Changing a minibinder against a VOC family protein

The target was a VOC family protein from Aurantimonadaceae, possibly one domain of it: MAPQIEGVLETCLYVDDLMAATDFYRNVLGLKPIFSESRMAVYELGPASVLILFVKGATLEPVETPGGTIPPHDAGGAIHVAFAVAEESLPKWRARFDQFAITVASEVTWKQGGTSLYLHDPSGNLVELATPGLWPNYPRRLR

The starting design was a minibinder of 85 residues: GEPKEYNKEDYKFYNPYLALAQKEYSTAQRDKGLSAAERRKHLEKARGYLQEILDYEKAKGLDDERNDRVADIHEYYDKVSKLLQ

Folding the sequences together gives this model.
């Protein structure tokens, strides 16, 4: 039988430039930075979870470490990510995006429950803020 | 006191100039077909767009690096300027 995966440790996006991406992810979305360098930046997403932003084209070569080799990786096109947000925070998110002159590309109210706000980051990745209800393991809490 | 905060009109200026600077900077760093002169031209454009933001911030009394956005633009400008030296 397969051993258990305990969660998603790293969510990775590919961006055109870290300075503009920092403006979106740190300054607009309020994510806490952990680490940055010329090719990547890492943000805290909660317990045992991080967002990693890689500069497009900067990860095409293997990286040698004292402990081994990291194989190359890359991505094309727009990548999609969804962040979980509290239902009660949704009006504050709408006000923040309006204040920052950030376009909300779409809003969806799901039949199963929950609301999603869709935005584009500066590199064209599709960023979603989703309140509880959409997935069976992400239910609305009413108690 | 507290640093003066950006209003919505300030972000309407800031957002497109940052996007233009990013485009030029990214081209200079990633396009392997560029000559040294072409790469420099893109970096000079990126710095020009960042200068527009810095000038706007000064004119509006927003130029205070306790604001992370202001500090970020100064850092970006310095980074590009170093590449042009």
């Amino acid at each position: 039988m397969a051993p258990q995966i305990e969660g998603v440790l790293e969510t990775c996006l590919y961006v055109d430039d870290l300075m503009a991406a920092t403006d979106f992810y740190r300054n607009v979305l309020g994510l806490k930075p952990i680490f940055s360098e010329s090719r990547m930046a890492v943000y805290e997403l909660g317990p045992a979870s991080v967002l990693i932003l890689f500069v497009k084209g900067a990860t095409l070569e293997p990286v040698e470490t004292p402990g081994g080799t990291i194989p190359p990786h890359d991505a094309g096109g727009a990548i999609h990510v969804a962040f979980a947000v509290a239902e009660e925070s949704l009006p504050k998110w709408r006000a923040r995006f309006d204040q920052f002159a950030i376009t909300v590309a779409s809003e969806v109210t799901w039949k199963q429950g929950g609301t999603s706000l869709y935005l584009h980051d500066p590199s064209g990745n599709l960023v979603e803020l989703a309140t509880p209800g959409l997935w069976p393991n992400y239910p609305r809490r009413l108690r | 006191g507290e640093p003066k905060e950006y209003n919505k009109e300030d972000y309407k200026f800031y957002n497109p100039y940052l996007a233009l600077a990013q485009k030029e900077y990214s081209t200079a760093q990633r396009d392997k077909g560029l000559s040294a002169a072409e790469r420099r031209k893109h970096l000079e454009k990126a710095r020009g767009y960042l200068q527009e933001i810095l000038d706007y911030e000064k004119a509006k009394g927003l130029d205070d690096e306790r604001n992370d956005r202001v500090a970020d633009i100064h850092e970006y400008y310095d980074k590009v300027s170093k590449l042009l030296q």

The site included an acidic loop at target D16 and D17, a helical stretch carrying M19, A20, D23, R26 and N27, and a neighboring patch from D98 to I102. The binder met it with helices 1 and 3. All structures and binding effects described here were predicted by computation, and none was measured. Each variant was made from the best design so far, called the reference, and compared with it.

E75D, in helix 3, made no real difference to the calculation. The glutamate only grazed target M19, and the shorter aspartate did the same with the same charge, so little changed at the interface. The starting design remained the reference.

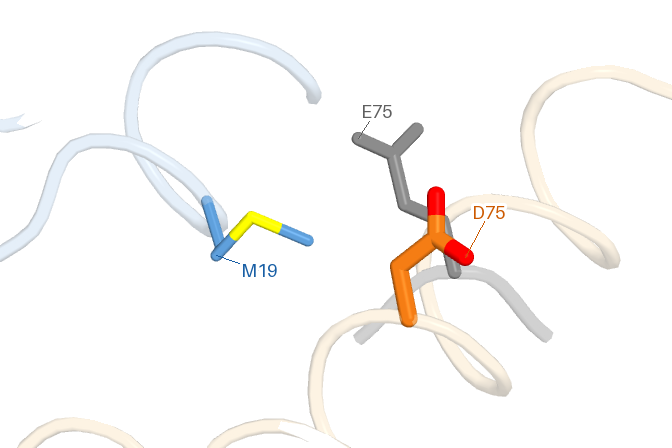
E75D beside target M19, with the old side chain in gray, the new one in orange and the target in blue. These views use one predicted model apiece and draw its polar contacts as dashes; the description keeps to bonds found in a majority of the models.

N7G, L18M and R69L together were predicted to weaken binding greatly. In the reference, binder N7 brushed target Q99 from a loop, L18 in helix 1 rested against target A20 and D23, and R69 in helix 3 formed a salt bridge with target D23 while lying against F100. The variant could not be placed reliably on the target. Leucine cannot replace a salt bridge, which made R69L a suspect, but the three effects could not be separated.

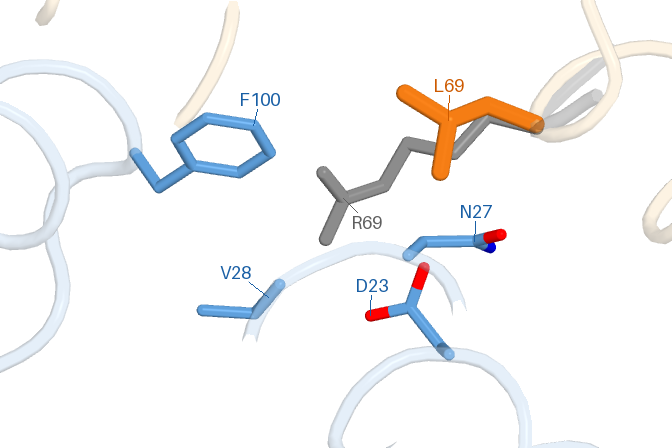
R69L near target D23, N27, V28 and F100, with the variant laid onto the earlier design's pose.

Y25D, R69L and Y76F were strongly disfavored as a set, again leaving no dependable model of the complex. Binder Y25 had leaned on target D17, and binder Y76 had hydrogen-bonded to that aspartate while touching M19. Besides removing the arginine, this variant deleted the bonding hydroxyl and put a negative charge at a position that had faced an acidic loop. Any of these could have contributed.

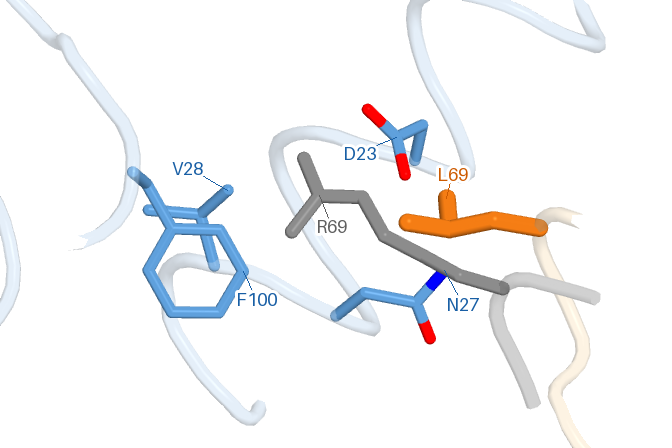
R69L with target D23, N27, V28 and F100.

Y25F, in helix 1, came out about level with the reference and was not kept. Phenylalanine lay against target D17 just as tyrosine had, suggesting that the ring supplied the contact and the hydroxyl added little.

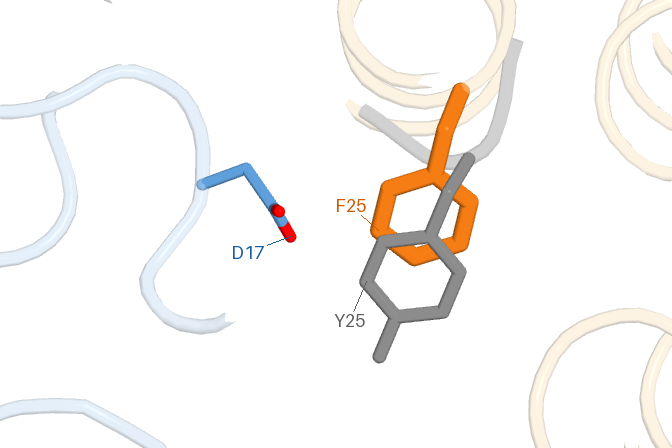
Y25F beside target D17.

Y11L, also in helix 1, was far inferior by the score. The tyrosine had rested on target Q99 and F100, whereas the leucine variant had no trustworthy placement. Leucine might seem a natural partner for phenylalanine, but hydrophobic character alone apparently did not serve here. It offers neither a flat ring nor a polar group.

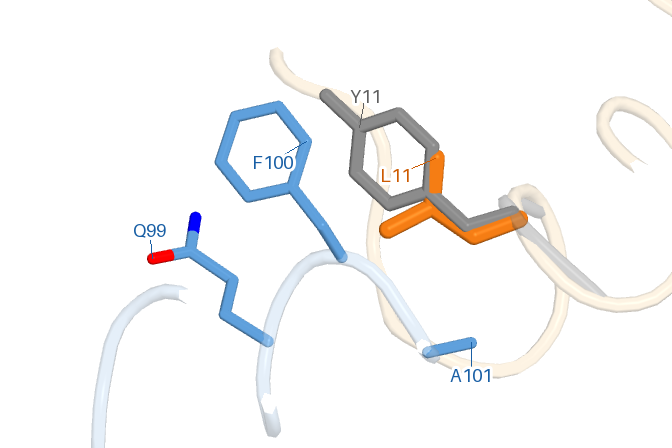
Y11L near target Q99, F100 and A101, with the variant overlaid on the earlier design's pose.

S26V was predicted to strengthen binding greatly, and this variant became the reference. The serine in helix 1 had scarcely reached target D16, while valine packed against it. Elsewhere, binder D68 came into contact with target R26, and binder Y11 lost its contact with target Q99. The branched side chain probably filled a gap, a reminder that even a charged residue has carbon atoms for a nonpolar neighbor to rest on.

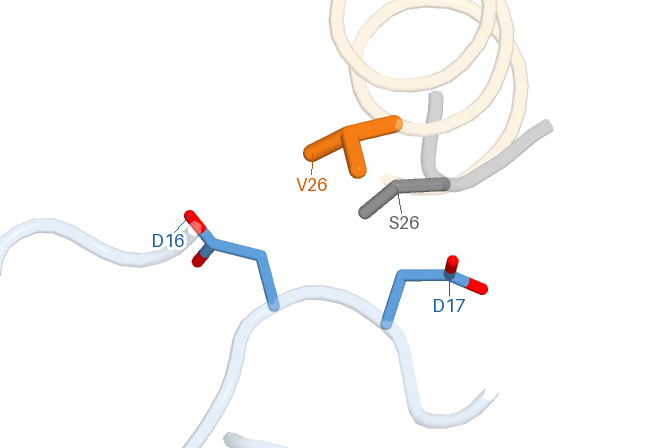
S26V beside target D16 and D17.

R30G was disfavored by the calculation. Farther along helix 1, the arginine had made a salt bridge with target D16 and touched K56, and glycine kept no lasting contact with the target. Losing the charge pair was a likely cause, though glycine also tends to destabilize helices.

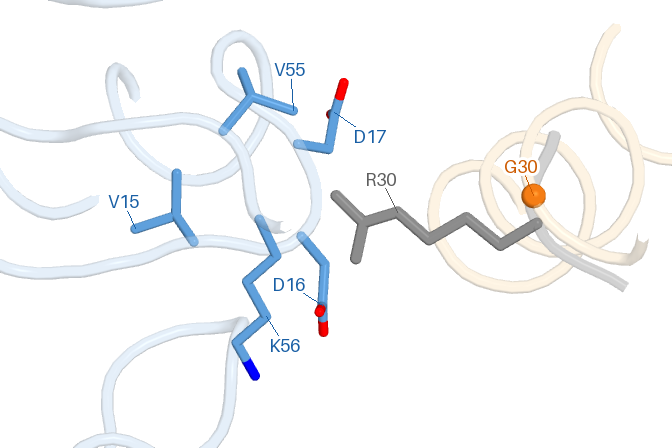
R30G with target V15, D16, D17, V55 and K56.

D72E, in helix 3, was inferior to the reference by the score. Both acids formed a salt bridge with target R26 and a hydrogen bond to N27, but the glutamate also brought its charge close to target D23. The extra carbon thus gained no partner and may have added repulsion.

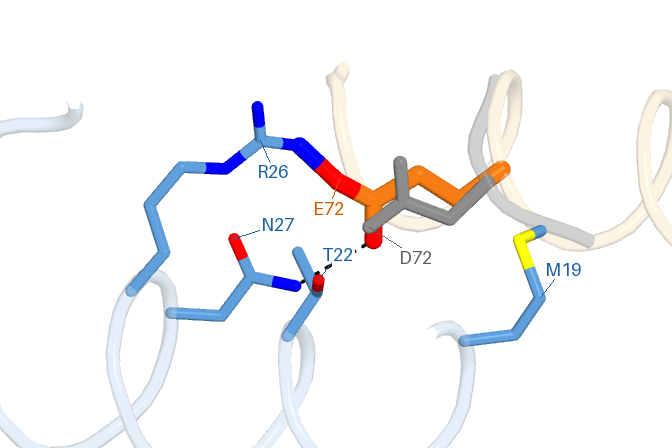
D72E among target M19, T22, R26 and N27.

The calculation strongly disfavored N15M. From helix 1, the asparagine had hydrogen-bonded to the backbone of target F100 and A101, while methionine only skimmed target D23, F100 and I102. Binder Y11 regained contact with target Q99, and binder Q22 gained a hydrogen bond to the backbone of target P122, but these did not compensate. The short amide appeared to be an anchor that a longer, nonpolar side chain could not imitate.

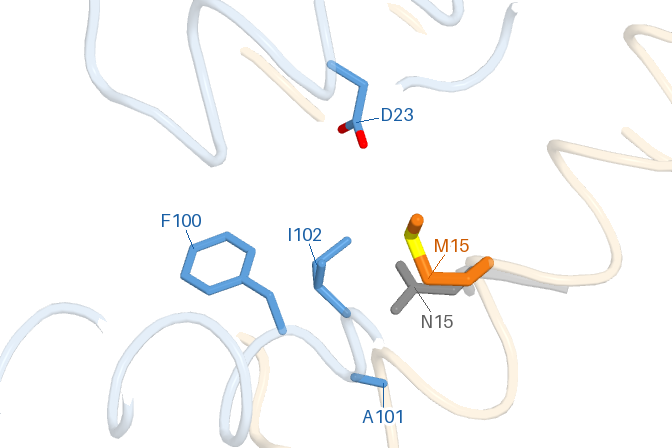
N15M with target D23, F100, A101 and I102.

D68W, in helix 3, was predicted to weaken binding. The aspartate had sat against target R26, whereas tryptophan made only glancing contact with R26 and N27. The much larger side chain apparently found no snug fit, and it gave up a negative charge beside the target's arginine.

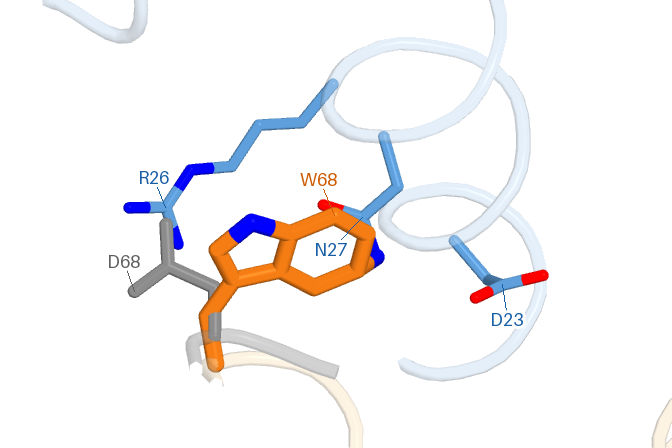
D68W near target D23, R26 and N27.

R69K proved inferior by the score. Lysine preserved the salt bridge with target D23 and the contact with N27, but lost the arginine's contact with target F100. Charge seemed to be only part of this position's job, since arginine's broad, flat end can lie against a ring in a way that lysine's small tip cannot.

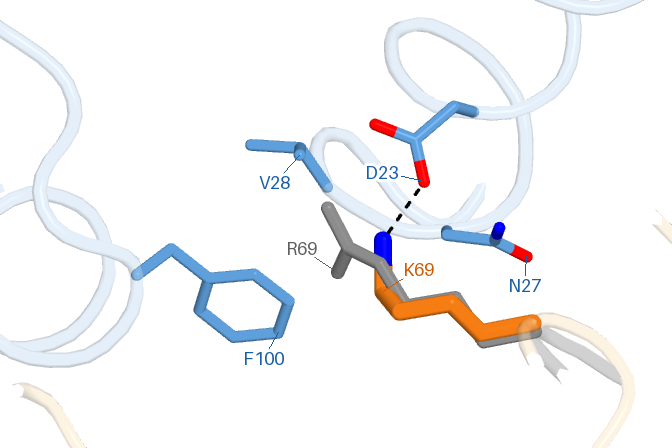
R69K among target D23, N27, V28 and F100.

Q22Y, in helix 1, was disfavored by the calculation. Glutamine had touched target D17, A20 and P122. Tyrosine lost P122 but kept the others, and it added packing against target D16 and hydrogen bonds to D16 and S123. These contacts did not explain the result, as the interface looked richer yet fared worse.

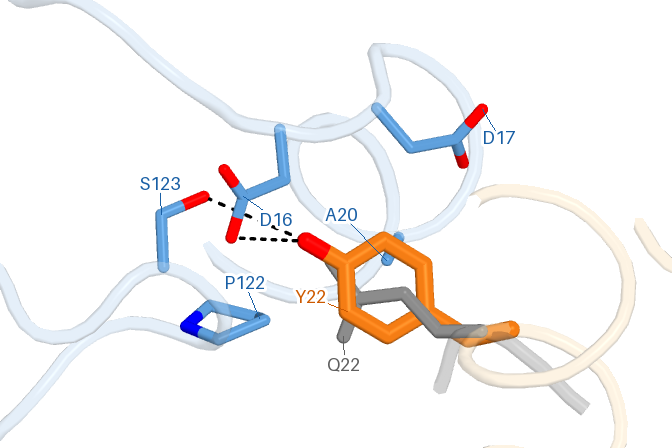
Q22Y with target D16, D17, A20, P122 and S123.

Y11N was far superior by the score and joined S26V in the reference. Asparagine kept the tyrosine's contact with target F100 and added a hydrogen bond to the backbone of target Q99. The backbone of binder Y6 also bonded to Q99, and binder L18 settled against target A20. In exchange, binder Y14 lost its hydrogen bond and packing with target D23, and binder D68 drew away from target R26. Set beside the similarly sized leucine, this suggested that the position benefited from a compact polar group able to bond to the target's backbone.

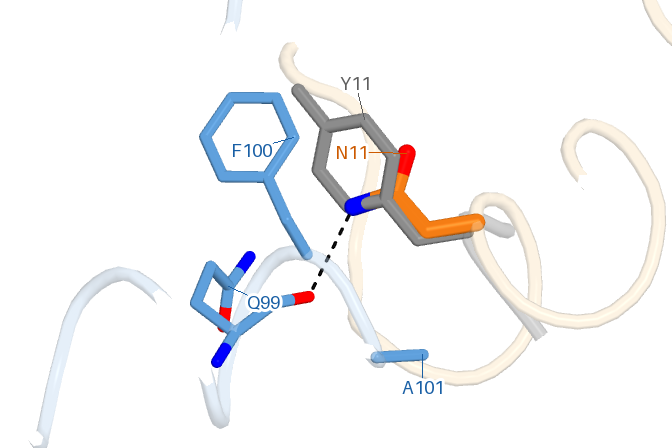
Y11N beside target Q99, F100 and A101.

N11R, P16K and Q22S, all in helix 1, were together favored by the calculation and carried forward. Arginine at position 11 stayed against target F100 but traded the Q99 backbone bond for a salt bridge with target D23, while binder R69 lost its hold on both D23 and F100. Serine at position 22 gave up glutamine's packing and backbone bond with target A20, stayed against target D17 and gained a hydrogen bond to it. Binder D68 formed a salt bridge with target R26, and binder Y76 added packing against target D17.

Neither proline nor lysine at position 16 had a lasting contact with the target, although removing a proline could have steadied the helix. This variant alone could not show which change was responsible.

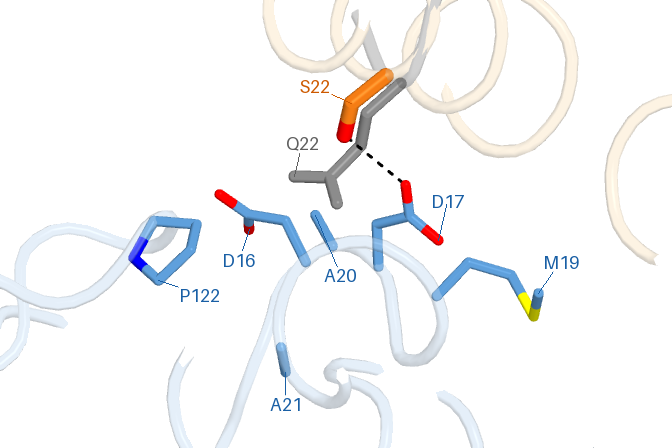
Q22S among target D16, D17, M19, A20, A21 and P122.

K8N, E75L and Y76R in combination were predicted to weaken binding sharply. Binder K8 had formed a salt bridge with target D98, binder E75 had rested on target M19, and binder Y76 had packed against target D17 and M19 while hydrogen-bonding to D17. No reliable complex emerged, so the new contacts were unknown. Removing the lysine's charge or the tyrosine's ring could each have been costly, but no single change could be blamed.

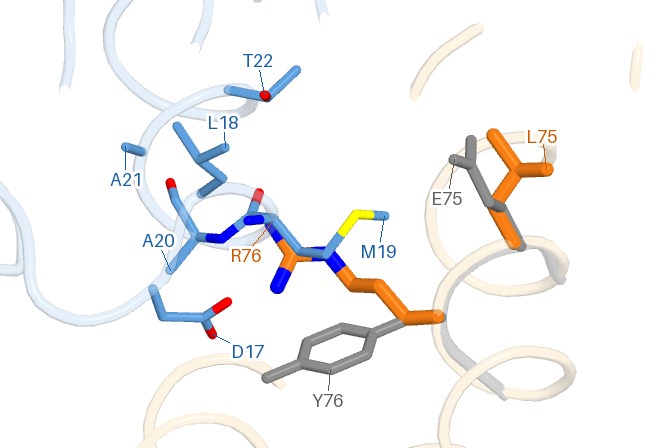
Y76R and E75L near target D17 through T22, with the variant laid onto the earlier design's pose.

R11N was predicted to strengthen binding and gave a new reference. The restored asparagine exchanged the salt bridge with target D23 for the backbone bond to Q99, still touching F100. Binder R69 recovered its salt bridge with target D23 and its packing against N27 and F100, while binder D68 lost its salt bridge with target R26. The two binder arginines had probably been competing for one spot. The reversal also implied that the earlier gain had come from P16K, Q22S or both, in spite of N11R.

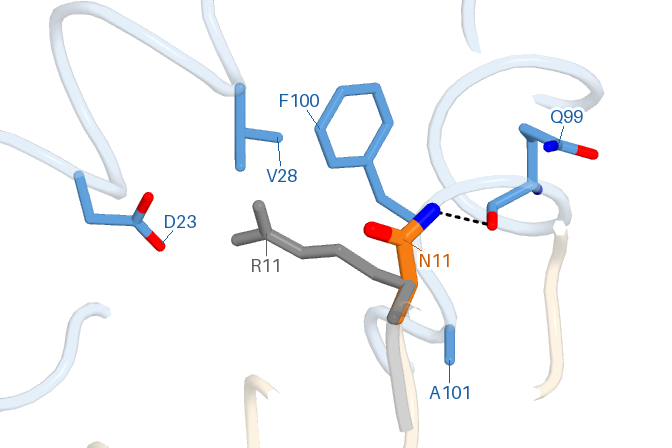
R11N with target D23, V28, Q99, F100 and A101.

Y6M, S22Q and V26S were jointly inferior by the score. In the binder's loop, position 6 kept its hydrogen bond to target Q99, which used the binder's backbone. Glutamine at 22 reached target A20 again but lost serine's hydrogen bond to D17, and serine at 26 only brushed target D16 and D17, where valine had packed. Other contacts shifted around target M19 and A20, and binder N15 lost its bond to the backbone of target A101. The earlier S26V result made the loss of valine a plausible contributor, though it was not isolated here.

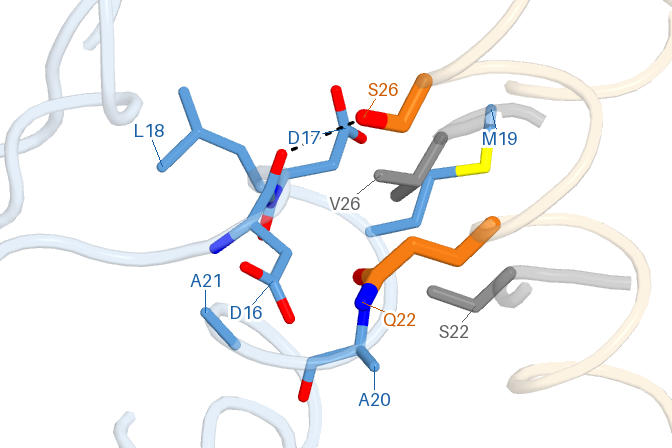
S22Q and V26S beside target D16 through A21.

R69V was predicted to weaken binding. Valine still touched target N27 but lost the salt bridge with D23 and the contact with F100. Binder Y14 took up a hydrogen bond and packing with target D23, and binder K12 lost contact with target A101. As with lysine, the replacement seemed to do only part of what arginine did.

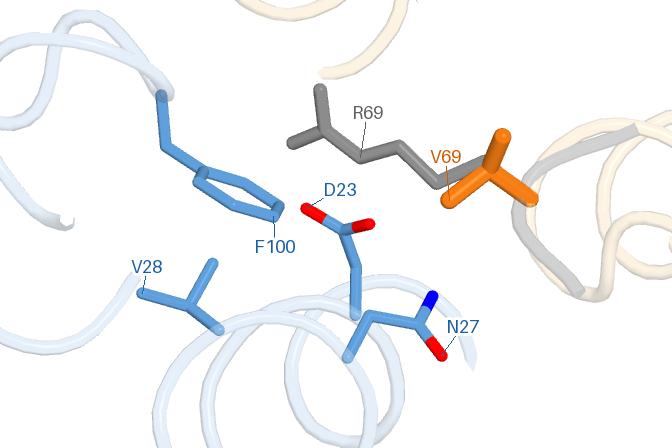
R69V among target D23, N27, V28 and F100.

D68E left predicted binding essentially unchanged and was not kept. Aspartate had been in only faint contact with target R26 and N27, while the longer glutamate packed against R26 and formed a salt bridge with it. The contacts did not show why this brought no gain, though target R26 already had a partner in binder D72.

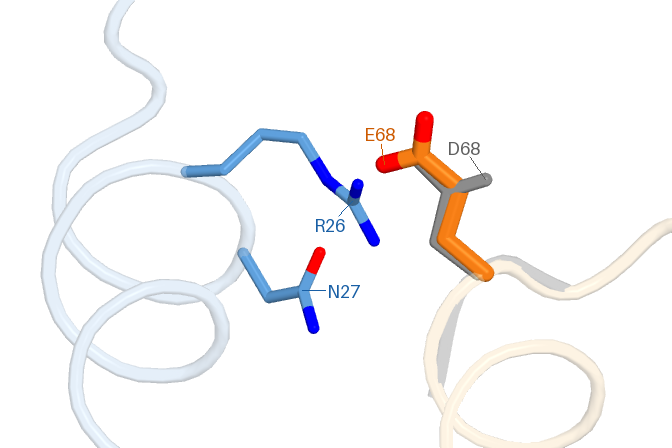
D68E beside target R26 and N27.

The best design overall carried Y11N, P16K, Q22S and S26V. It was far superior to the start by the score, and its interface was predicted with confidence.

Its sequence was: GEPKEYNKEDNKFYNKYLALASKEYVTAQRDKGLSAAERRKHLEKARGYLQEILDYEKAKGLDDERNDRVADIHEYYDKVSKLLQ

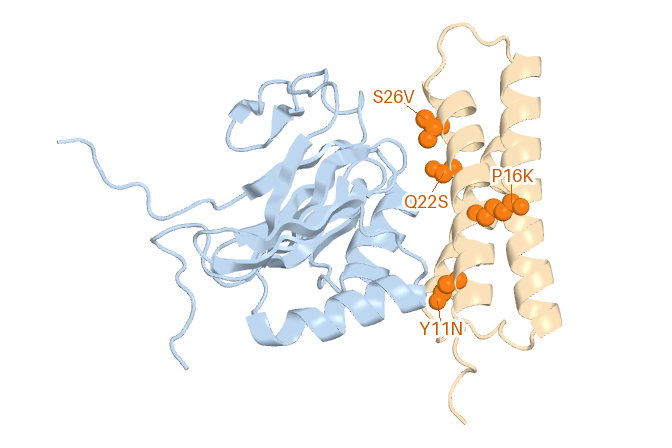
The whole final complex, with the target in pale blue, the binder in pale orange and the side chains that differ from the start as orange spheres.

At the target's Q99 to A101 patch, the predictions favored short amides that bonded to the backbone, namely asparagine at binder positions 11 and 15. Nearby, binder K8 paired with target D98, though it was never changed alone. At the target's D16 and D17 loop, they favored valine at binder position 26 for packing and arginine at 30 for a salt bridge. Serine at 22 and tyrosine at 76 supplied hydrogen bonds to target D17, but their support came only from combined changes, as did the support for replacing binder P16. Either tyrosine or phenylalanine served at 25. Along the target's D23 to N27 stretch, the predictions favored arginine at binder position 69, spanning target D23 and F100, and the shorter acid, aspartate, at 72 facing target R26 and N27.

The predictions argued against swapping in leucine at binder position 11 or methionine at 15, against bulky rings at 22 and 68, and against replacing the arginine at 69 or crowding it with another at 11. Acid length at 68 and 75 mattered little. Extra contacts did not reliably help, and the largest predicted gains came from small side chains that suited the surface directly opposite them.